# Side-chain changes in a minibinder against a Marinobacter integrating conjugative element protein

The surface covered by the binder was a helical face of an integrating conjugative element protein from Marinobacter, where aromatic and aliphatic side chains lay among polar and charged ones. The 70-residue minibinder met it mainly through two helices and nearby loops. All structures and outcomes here were computed by a predictive model, and real binding may differ.

Target sequence: MNRHLLQSLGFVVTVLASASTLAADSIQTIRIFETNDQFVLQDERLSDRVQIEVYDMDSKNRATKQLNQRMRALVPKKIQPTKVEKAYRDAFSQVLNSPHWPAINQEIQAGARAIEAAMRFGIEKLPAIVFNDRQVVYGERSLKAALAVYSRENH

Starting binder sequence: MSESLIAFLIQKYLEDVSEELEEVPVSVLGENLRIKGASYDEVLRAARILERRGEVEVFEKDGEIRIRLV

Folding the sequences together gives this model.
């Protein structure tokens, strides 16, 4: 009688350990949608094969503000009506040819990718973390906290 | 230069210009964006994308194609 009960308890422990291992090994991709410096990406013990992508949802707005500020600095404060179009055209050309353009362009492109990804995954609020392109966790400001939520929801 | 980048730049240029001008020729946008490798056809296609989104109006006036914010 006592040997049969001990063997049954051993099985239960083995099954629980196996389930925990499978859940941890199932993460292959993590996409983090964040606003300006609000997300903590701490060192986590994840497989080297896990792909982590961070999307800065403010990047396009920063690029827009930079473009606007640089245009305003180049457009004269007072312009003759017949020269308004030329003044704006020349300012725009100067921004596009400036040493600042590569950084502005990079932020526009990064922002466009972030918005497209957020739309593709149906992101409704920030911060958001998408596991394996399927499960979204909202409101967690660190990867560790998001992993804890993910593990609970997949138990 | 991607059409989405061209469309973004058209929109931001129009937003800046709108304080002084109601409309601009698409050819002016084409001249500025050519230095970054955009063709006139690419600029016009990007303008039409913005129009389909309801963000701009593309129209013909005095033999040229013009654009303004909606």
């Amino acid at each position: 009688m006592n040997r049969h009960l001990l063997q049954s308890l051993g099985f239960v422990v083995t099954v629980l350990a196996s389930a925990s291992t499978l859940a941890a090994d199932s993460i292959q991709t993590i996409r983090i949608f964040e606003t300006n410096d609000q997300f903590v990406l701490q060192d986590e013990r994840l497989s080297d094969r896990v792909q982590i992508e961070v999307y800065d949802m403010d990047s396009k707005n920063r690029a827009t503000k930079q473009l606007n500020q640089r245009m305003r600095a180049l457009v004269p404060k007072k312009i003759q009506p017949t020269k308004v179009e030329k003044a704006y055209r020349d300012a725009f050309s100067q921004v596009l040819n400036s040493p600042h353009w590569p950084a502005i362009n990079q932020e526009i492109q990064a922002g466009a990718r972030a918005i497209e990804a957020a739309m593709r995954f149906g992101i409704e609020k920030l911060p958001a973390i998408v596991f394996n392109d399927r499960q979204v966790v909202y409101g967690e400001r660190s990867l560790k906290a998001a992993l804890a939520v993910y593990s609970r929801e997949n138990h | 230069m991607s059409e989405s980048l061209i469309a973004f730049l058209i929109q931001k240029y129009l937003e800046d210009v709108s304080e002084e001008l109601e409309e601009v020729p698409v050819s002016v946008l084409g001249e500025n964006l050519r230095i970054k490798g955009a063709s006139y056809d690419e600029v016009l296609r990007a303008a039409r994308i913005l129009e389909r989104r309801g963000e701009v109006e593309v129209f013909e006036k005095d033999g040229e194609i013009r654009i303004r914010l909606v």

Each round altered the reference, meaning the best design so far, and was compared with it. Changed residues were always the binder's, and the partners they touched were the target's.

## Round 1

Leucine 9 to alanine was paired with glutamate 20 to methionine. Leu9 had rested on the target's Trp101, and Glu20 on Val84 and Tyr88. Predicted affinity fell sharply, and the binder could not be placed reliably. Shortening Leu9 may have removed useful nonpolar contact, though either change could have been responsible.

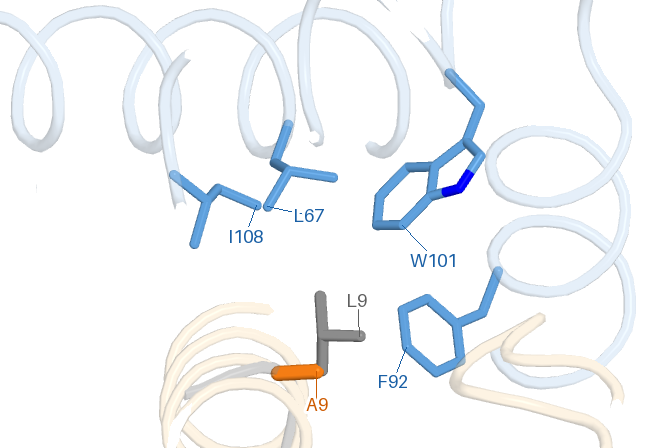
Leucine 9 to alanine, overlaid on the reference pose near Phe92 and Trp101, with the old side chain gray, the new one orange and target residues blue. In every panel, a dashed line is a polar contact in that particular model; the text follows the consensus of the predictions, so the two can differ.

## Round 2

Glutamate 20 to tyrosine came with valine 28 to leucine, replacing side chains that lay against Val84 and Tyr88, and against Arg89, respectively. The variant was far inferior by the score. Its position on the target was uncertain; either larger side chain might have crowded the interface.

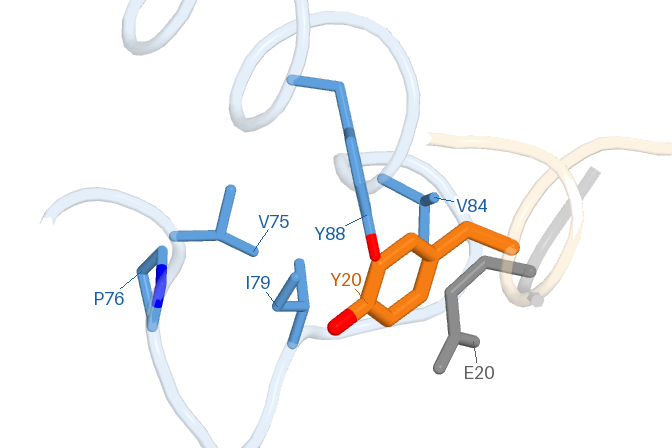
Glutamate 20 to tyrosine, overlaid on the reference pose near Val84 and Tyr88.

## Round 3

The changes were serine 2 to leucine and phenylalanine 8 to glutamine. Ser2 had only grazed Gln109, whereas Phe8 had contacted Lys60, Leu67 and Ile108. Predicted binding was much weaker, with no dependable arrangement of the complex. Losing the well-packed ring seemed the likelier cause.

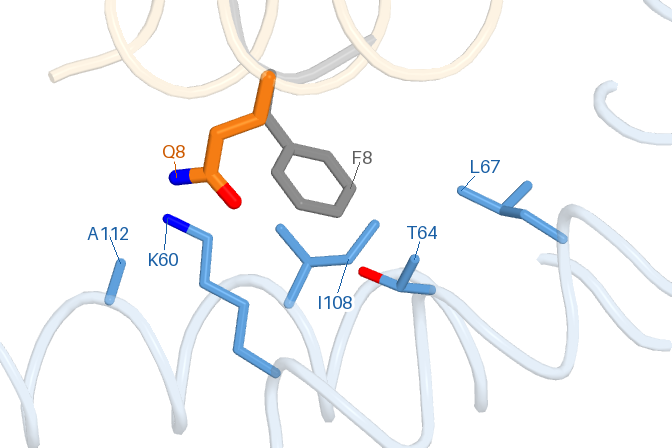
Phenylalanine 8 to glutamine, overlaid on the reference pose near Lys60, Leu67 and Ile108.

## Round 4

Leucine 5 to lysine accompanied tyrosine 13 to tryptophan. Leu5 had leaned on Ile108; Tyr13 had touched Met71, Tyr88 and Phe92 and hydrogen-bonded to the Arg89 backbone. A steep fall in predicted affinity followed, and the pose was unresolved. A charge beside Ile108 and a bulkier ring lacking the hydroxyl were both plausible liabilities.

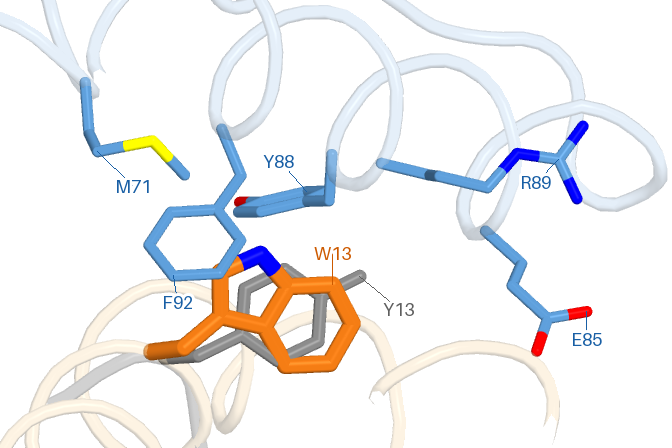
Tyrosine 13 to tryptophan, overlaid on the reference pose near Tyr88, Arg89 and Phe92.

## Round 5

Phenylalanine 8 to isoleucine was combined with leucine 21 to arginine. The ring had met Lys60, Leu67 and Ile108, and the leucine Val84 and Glu85. By the score, the pair was markedly inferior. No trustworthy complex emerged to show whether altered shape or added charge mattered more.

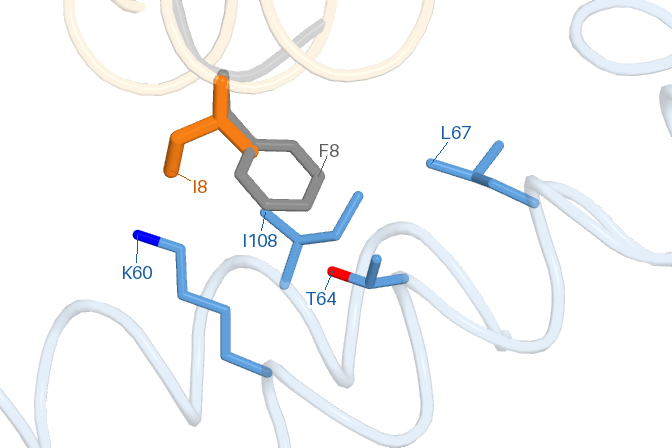
Phenylalanine 8 to isoleucine, overlaid on the reference pose near Leu67 and Ile108.

## Round 6

Tyrosine 13 to phenylalanine removed only the hydroxyl from the residue that had bonded to the Arg89 backbone and touched Met71, Tyr88 and Phe92. Predicted binding was weaker. The ring still met Tyr88 and Phe92, but the hydrogen bond and Met71 contact were gone, suggesting that the hydroxyl helped anchor it.

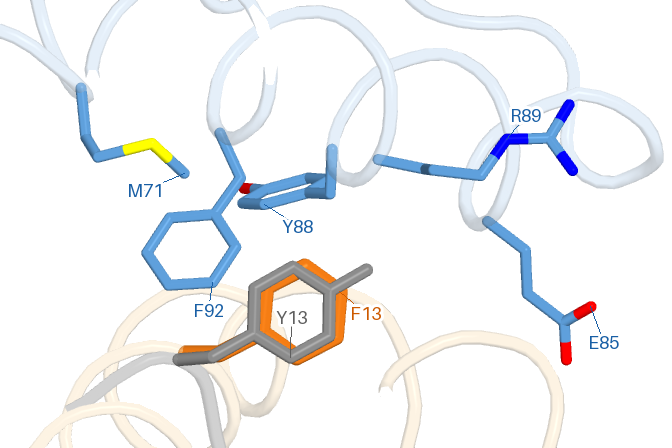
Tyrosine 13 to phenylalanine, with Met71, Tyr88, Arg89 and Phe92.

## Round 7

This round joined phenylalanine 8 to methionine with proline 25 to glutamine. Phe8 had sat against Lys60, Leu67 and Ile108, while Pro25 had brushed Glu85. Predicted affinity fell a long way, and the model found no convincing placement. Both changes exchanged a ring for a flexible chain, perhaps loosening the fit.

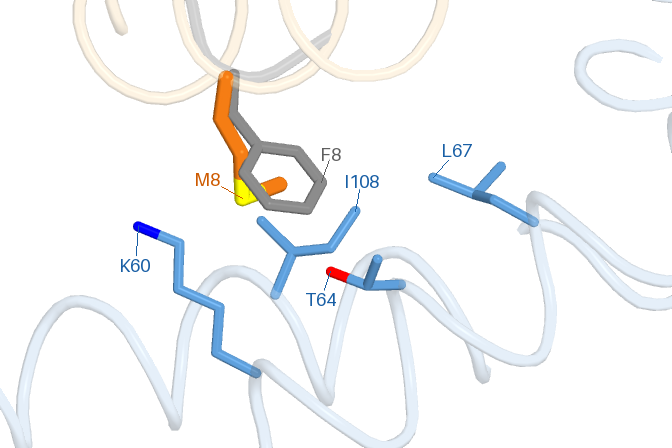
Phenylalanine 8 to methionine, overlaid on the reference pose near Lys60, Leu67 and Ile108.

## Round 8

Valine 17 to methionine and valine 24 to glutamate altered a contact with Tyr88 and a marginal one with Glu85, respectively. The result was far inferior by the score, with its docking left in doubt. Crowding at Tyr88 or repulsion from Glu85 could have contributed.

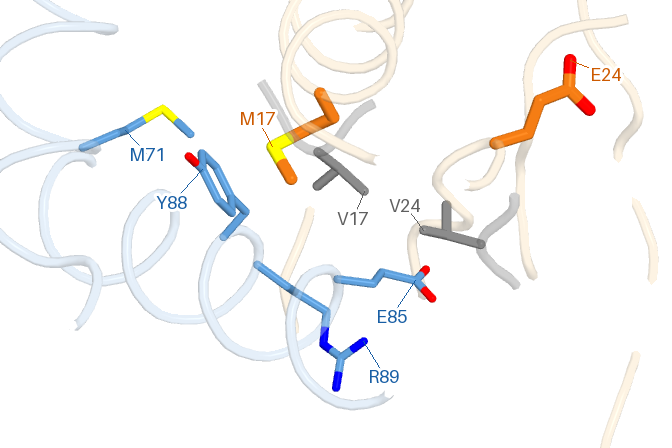
Valine 17 to methionine and valine 24 to glutamate, with Glu85 and Tyr88.

## Round 9

Asparagine 32 to alanine shortened a side chain that had hydrogen-bonded to the Arg89 backbone and rested on Phe92. Predicted affinity rose sharply, and this variant became the reference. Ala32 only skimmed Arg89, Phe92, Ser93 and Leu96, but the binder's Leu9 now reached Phe92. A small, helix-favoring residue may have let the surfaces settle together, outweighing the lost bond.

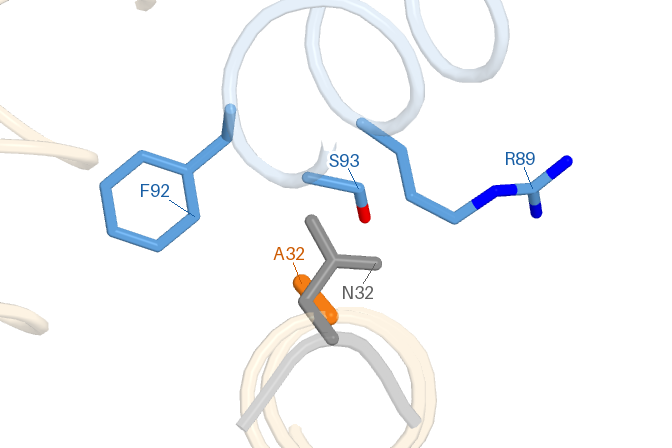
Asparagine 32 to alanine, with Arg89, Phe92 and Ser93.

## Round 10

Leucine 5 to glycine was made with arginine 66 to glutamate. Leu5 had covered Ile108, and Arg66 had scarcely reached Glu85. Predicted binding was far weaker. Gly5 made only faint contacts and Glu66 no lasting ones. The binder's Ser2 gained a hydrogen bond to Gln109 and its Phe8 reached Ala63 and Thr64, but its Tyr13 and Asp16 left Met71. Glycine may have cost both packing and helix stability.

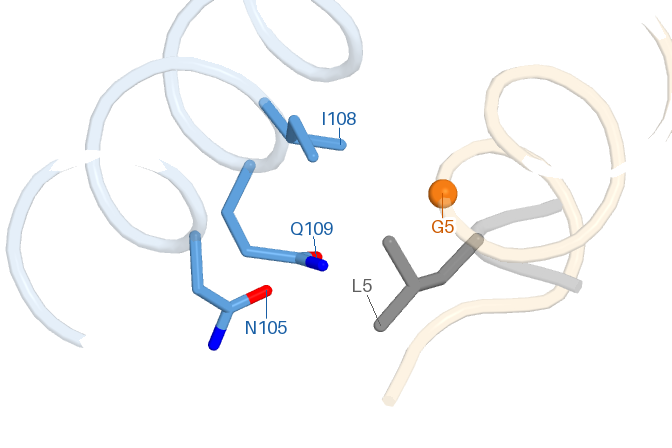
Leucine 5 to glycine, with Asn105, Ile108 and Gln109.

## Round 11

Lysine 12 to asparagine replaced a side chain lying along Thr64 and Leu67. Predicted affinity was essentially unchanged, so the reference stayed. Asn12 hydrogen-bonded to Thr64 and still touched Leu67, suggesting that the positive charge was dispensable.

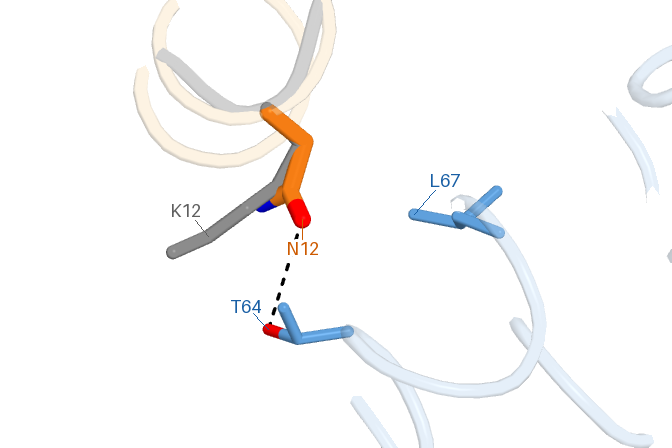
Lysine 12 to asparagine, with Thr64 and Leu67.

## Round 12

Leucine 9 to phenylalanine enlarged the residue nestled among Phe92, Leu96 and Trp101. This single change was greatly inferior by the score and left no credible pose. The site probably required leucine's size and shape, consistent with the earlier alanine-containing variant.

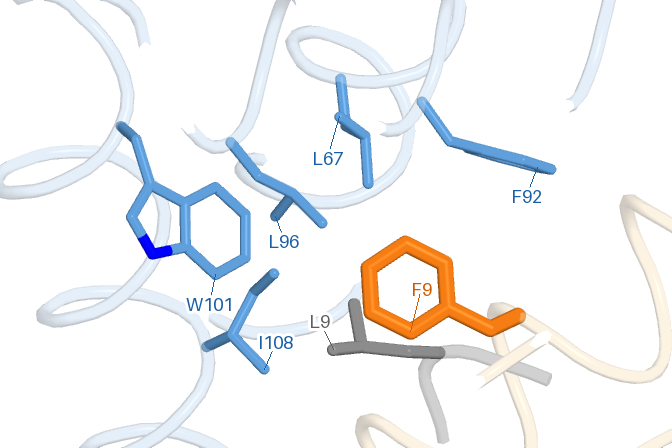
Leucine 9 to phenylalanine, with Phe92, Leu96 and Trp101.

## Round 13

Aspartate 16 to methionine was coupled with glutamate 19 to asparagine. Asp16 had touched Met71, and Glu19 had formed a salt bridge with Arg72. Predicted binding was about as strong as before, and neither change was kept. Met16 spread over Leu67, Asn68 and Met71, while Asn19 made no persistent contact and the binder's Tyr13 left Met71. Gains and losses may have cancelled.

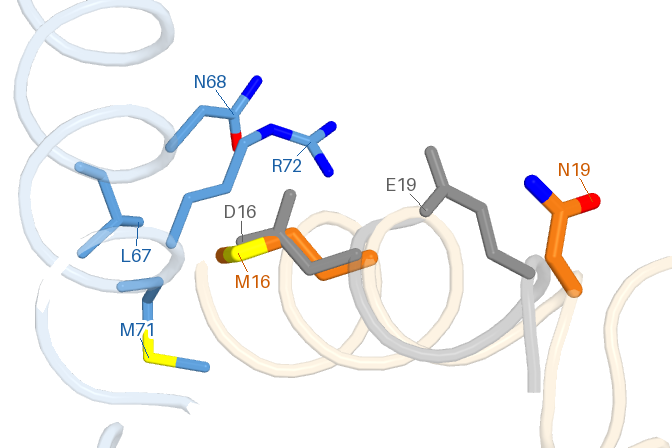
Aspartate 16 to methionine and glutamate 19 to asparagine, with Leu67, Asn68, Met71 and Arg72.

## Round 14

Phenylalanine 8 to glutamate put an acid where the ring had met Lys60 and Ile108. Predicted affinity fell heavily. Glu8 formed a salt bridge with Lys60, as did the binder's Asp16 with Arg72, but Glu8 did not pack against Ile108, and the binder's Leu9 lost Phe92. Charge pairing apparently could not replace nonpolar packing.

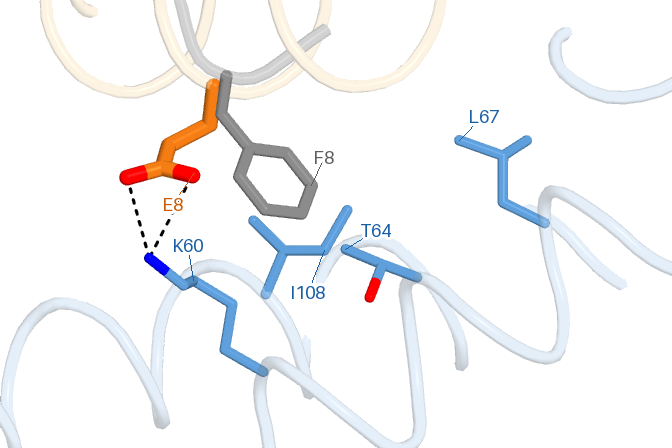
Phenylalanine 8 to glutamate, with Lys60 and Ile108.

## Round 15

Phenylalanine 8 to tryptophan went with glutamate 31 to tyrosine. Phe8 had contacted Lys60 and Ile108, and Glu31 had paired with the charge of Arg89. Much weaker binding was predicted, without a well-defined complex. An oversized ring, the missing salt bridge or both may have been responsible.

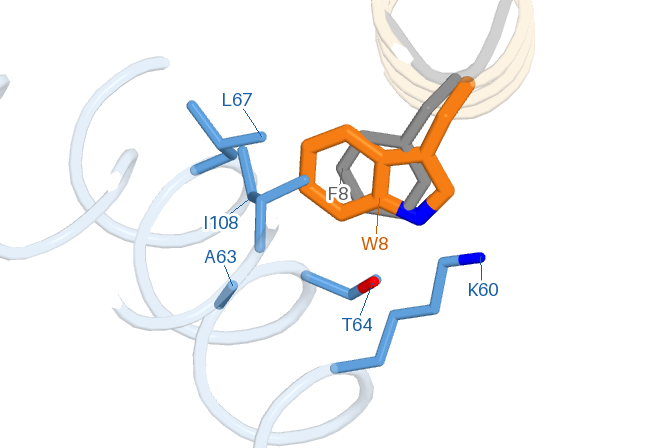
Phenylalanine 8 to tryptophan, overlaid on the reference pose near Lys60 and Ile108.

## Round 16

Leucine 21 to phenylalanine and glutamate 31 to isoleucine replaced the residue against Val84 and Glu85 and the salt-bridge partner of Arg89. The score placed this variant as far inferior. The pose was too uncertain to separate added bulk from lost charge.

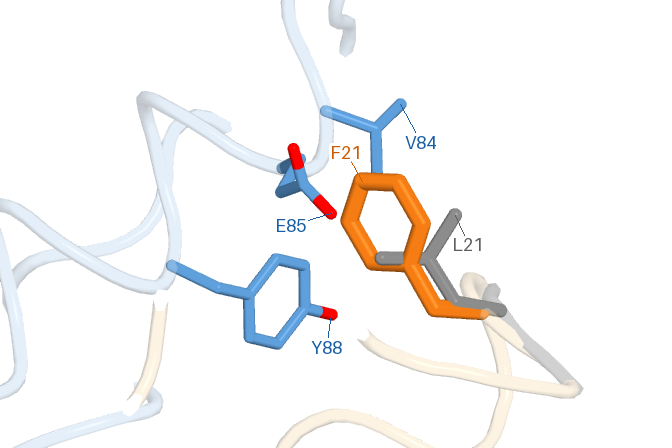
Leucine 21 to phenylalanine, overlaid on the reference pose near Val84, Glu85 and Tyr88.

## Round 17

Lysine 12 to phenylalanine was introduced with valine 28 to threonine. Lys12 had touched Thr64 and Leu67, and Val28 had touched Glu85 and Arg89. The variant was superior by the score and became the reference, retaining Ala32. Phe12 lay across Leu67, Asn68, Met71 and Phe92, though the binder's Tyr13 lost Met71. Thr28, similar to valine in shape, stayed against Arg89 and hydrogen-bonded to Glu85. Either the broader packing or the new bond could have helped.

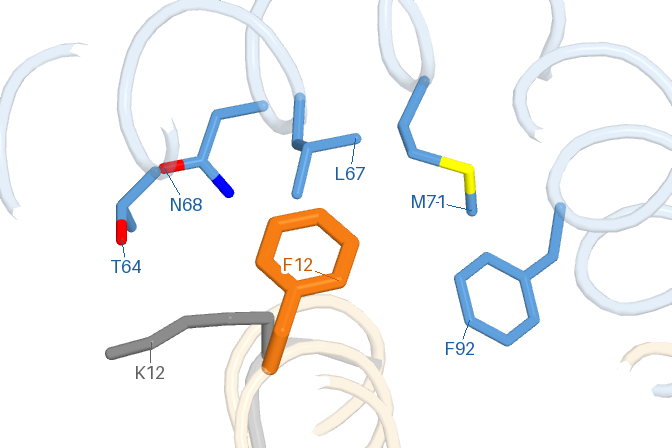
Lysine 12 to phenylalanine, with Leu67, Asn68, Met71 and Phe92.

## Round 18

Phenylalanine 8 to glutamine was now paired with lysine 36 to serine. Phe8 had met Lys60 and Ile108; Lys36 had lain on Leu96 and Trp101, hydrogen-bonding to the Leu96 backbone. Predicted affinity fell. Both replacements hardly reached their partners. The binder's Phe12 gained Thr64 and its Tyr13 regained Met71, but its Leu9 lost Leu96. Thinner packing at either changed position probably contributed.

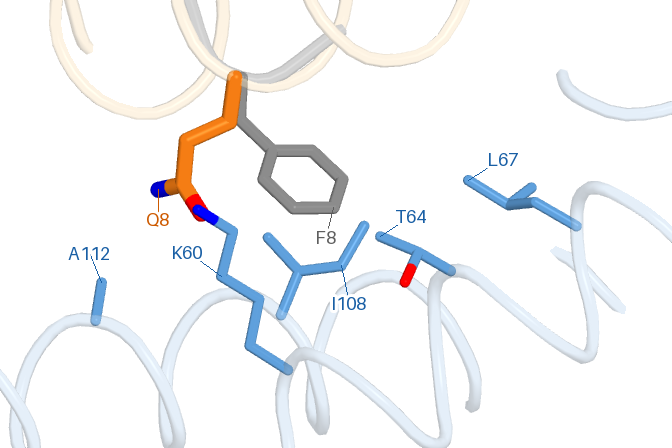
Phenylalanine 8 to glutamine, with Lys60, Ile108 and Ala112.

## Round 19

Phenylalanine 12 to methionine exchanged the ring spanning Leu67, Asn68, Met71 and Phe92 for a flexible chain. Predicted binding was weaker, so Phe12 stayed. Met12 kept those partners except Asn68, and the binder's Tyr13 returned to Met71. The broad, rigid ring seemed to fill this site better.

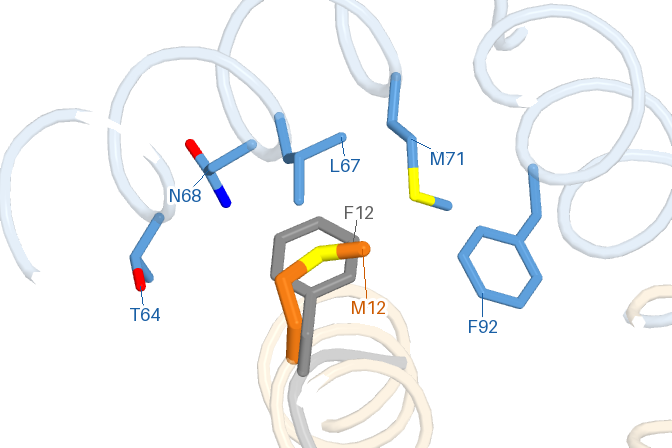
Phenylalanine 12 to methionine, with Leu67, Asn68, Met71 and Phe92.

## The final design

The best design came from round 17 and carried asparagine 32 to alanine, lysine 12 to phenylalanine and valine 28 to threonine. It was far superior to the start by the score, with a confidently modelled interface.

Final binder sequence: MSESLIAFLIQFYLEDVSEELEEVPVSTLGEALRIKGASYDEVLRAARILERRGEVEVFEKDGEIRIRLV

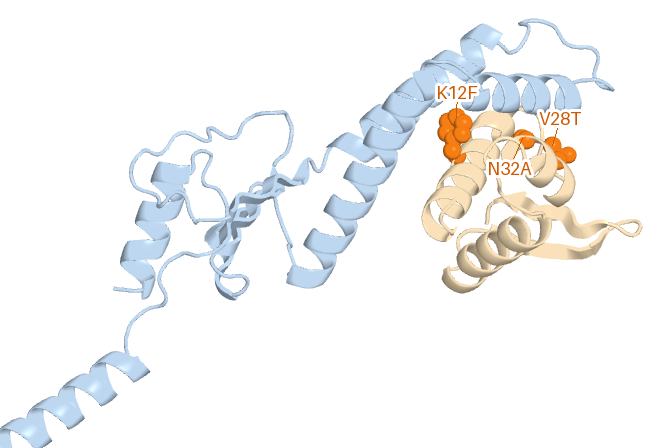
The whole final complex, with the target pale blue, the binder pale orange and side chains differing from the start as orange spheres.

## What the predictions favored

The predictions favored closely fitted nonpolar side chains along the binder's first helix: Leu5 and Phe8 against the target's Ile108, Leu9 among Phe92, Leu96 and Trp101, and Phe12 across Leu67, Met71 and Phe92. Binder position 13 preferred tyrosine, with its hydroxyl reaching the target's Arg89 backbone, and position 32 preferred a small alanine beside Phe92.

The favored design also kept binder Val17, Glu20 and Leu21 over the target's Val84 and Tyr88 patch, and polar links from Thr28 to Glu85, Glu31 to Arg89 and Lys36 to the Leu96 backbone. These positions were changed only in pairs, so their individual value remained uncertain. Binder positions 16 and 19 tolerated a joint substitution.

The predictions argued against enlarging the binder's Leu9, removing its Tyr13 hydroxyl or trading its Phe8 for a salt bridge; every variant lacking Phe8 fared worse. Matching the shape of the target's nonpolar surface appeared to matter more than adding bulk or polar bonds.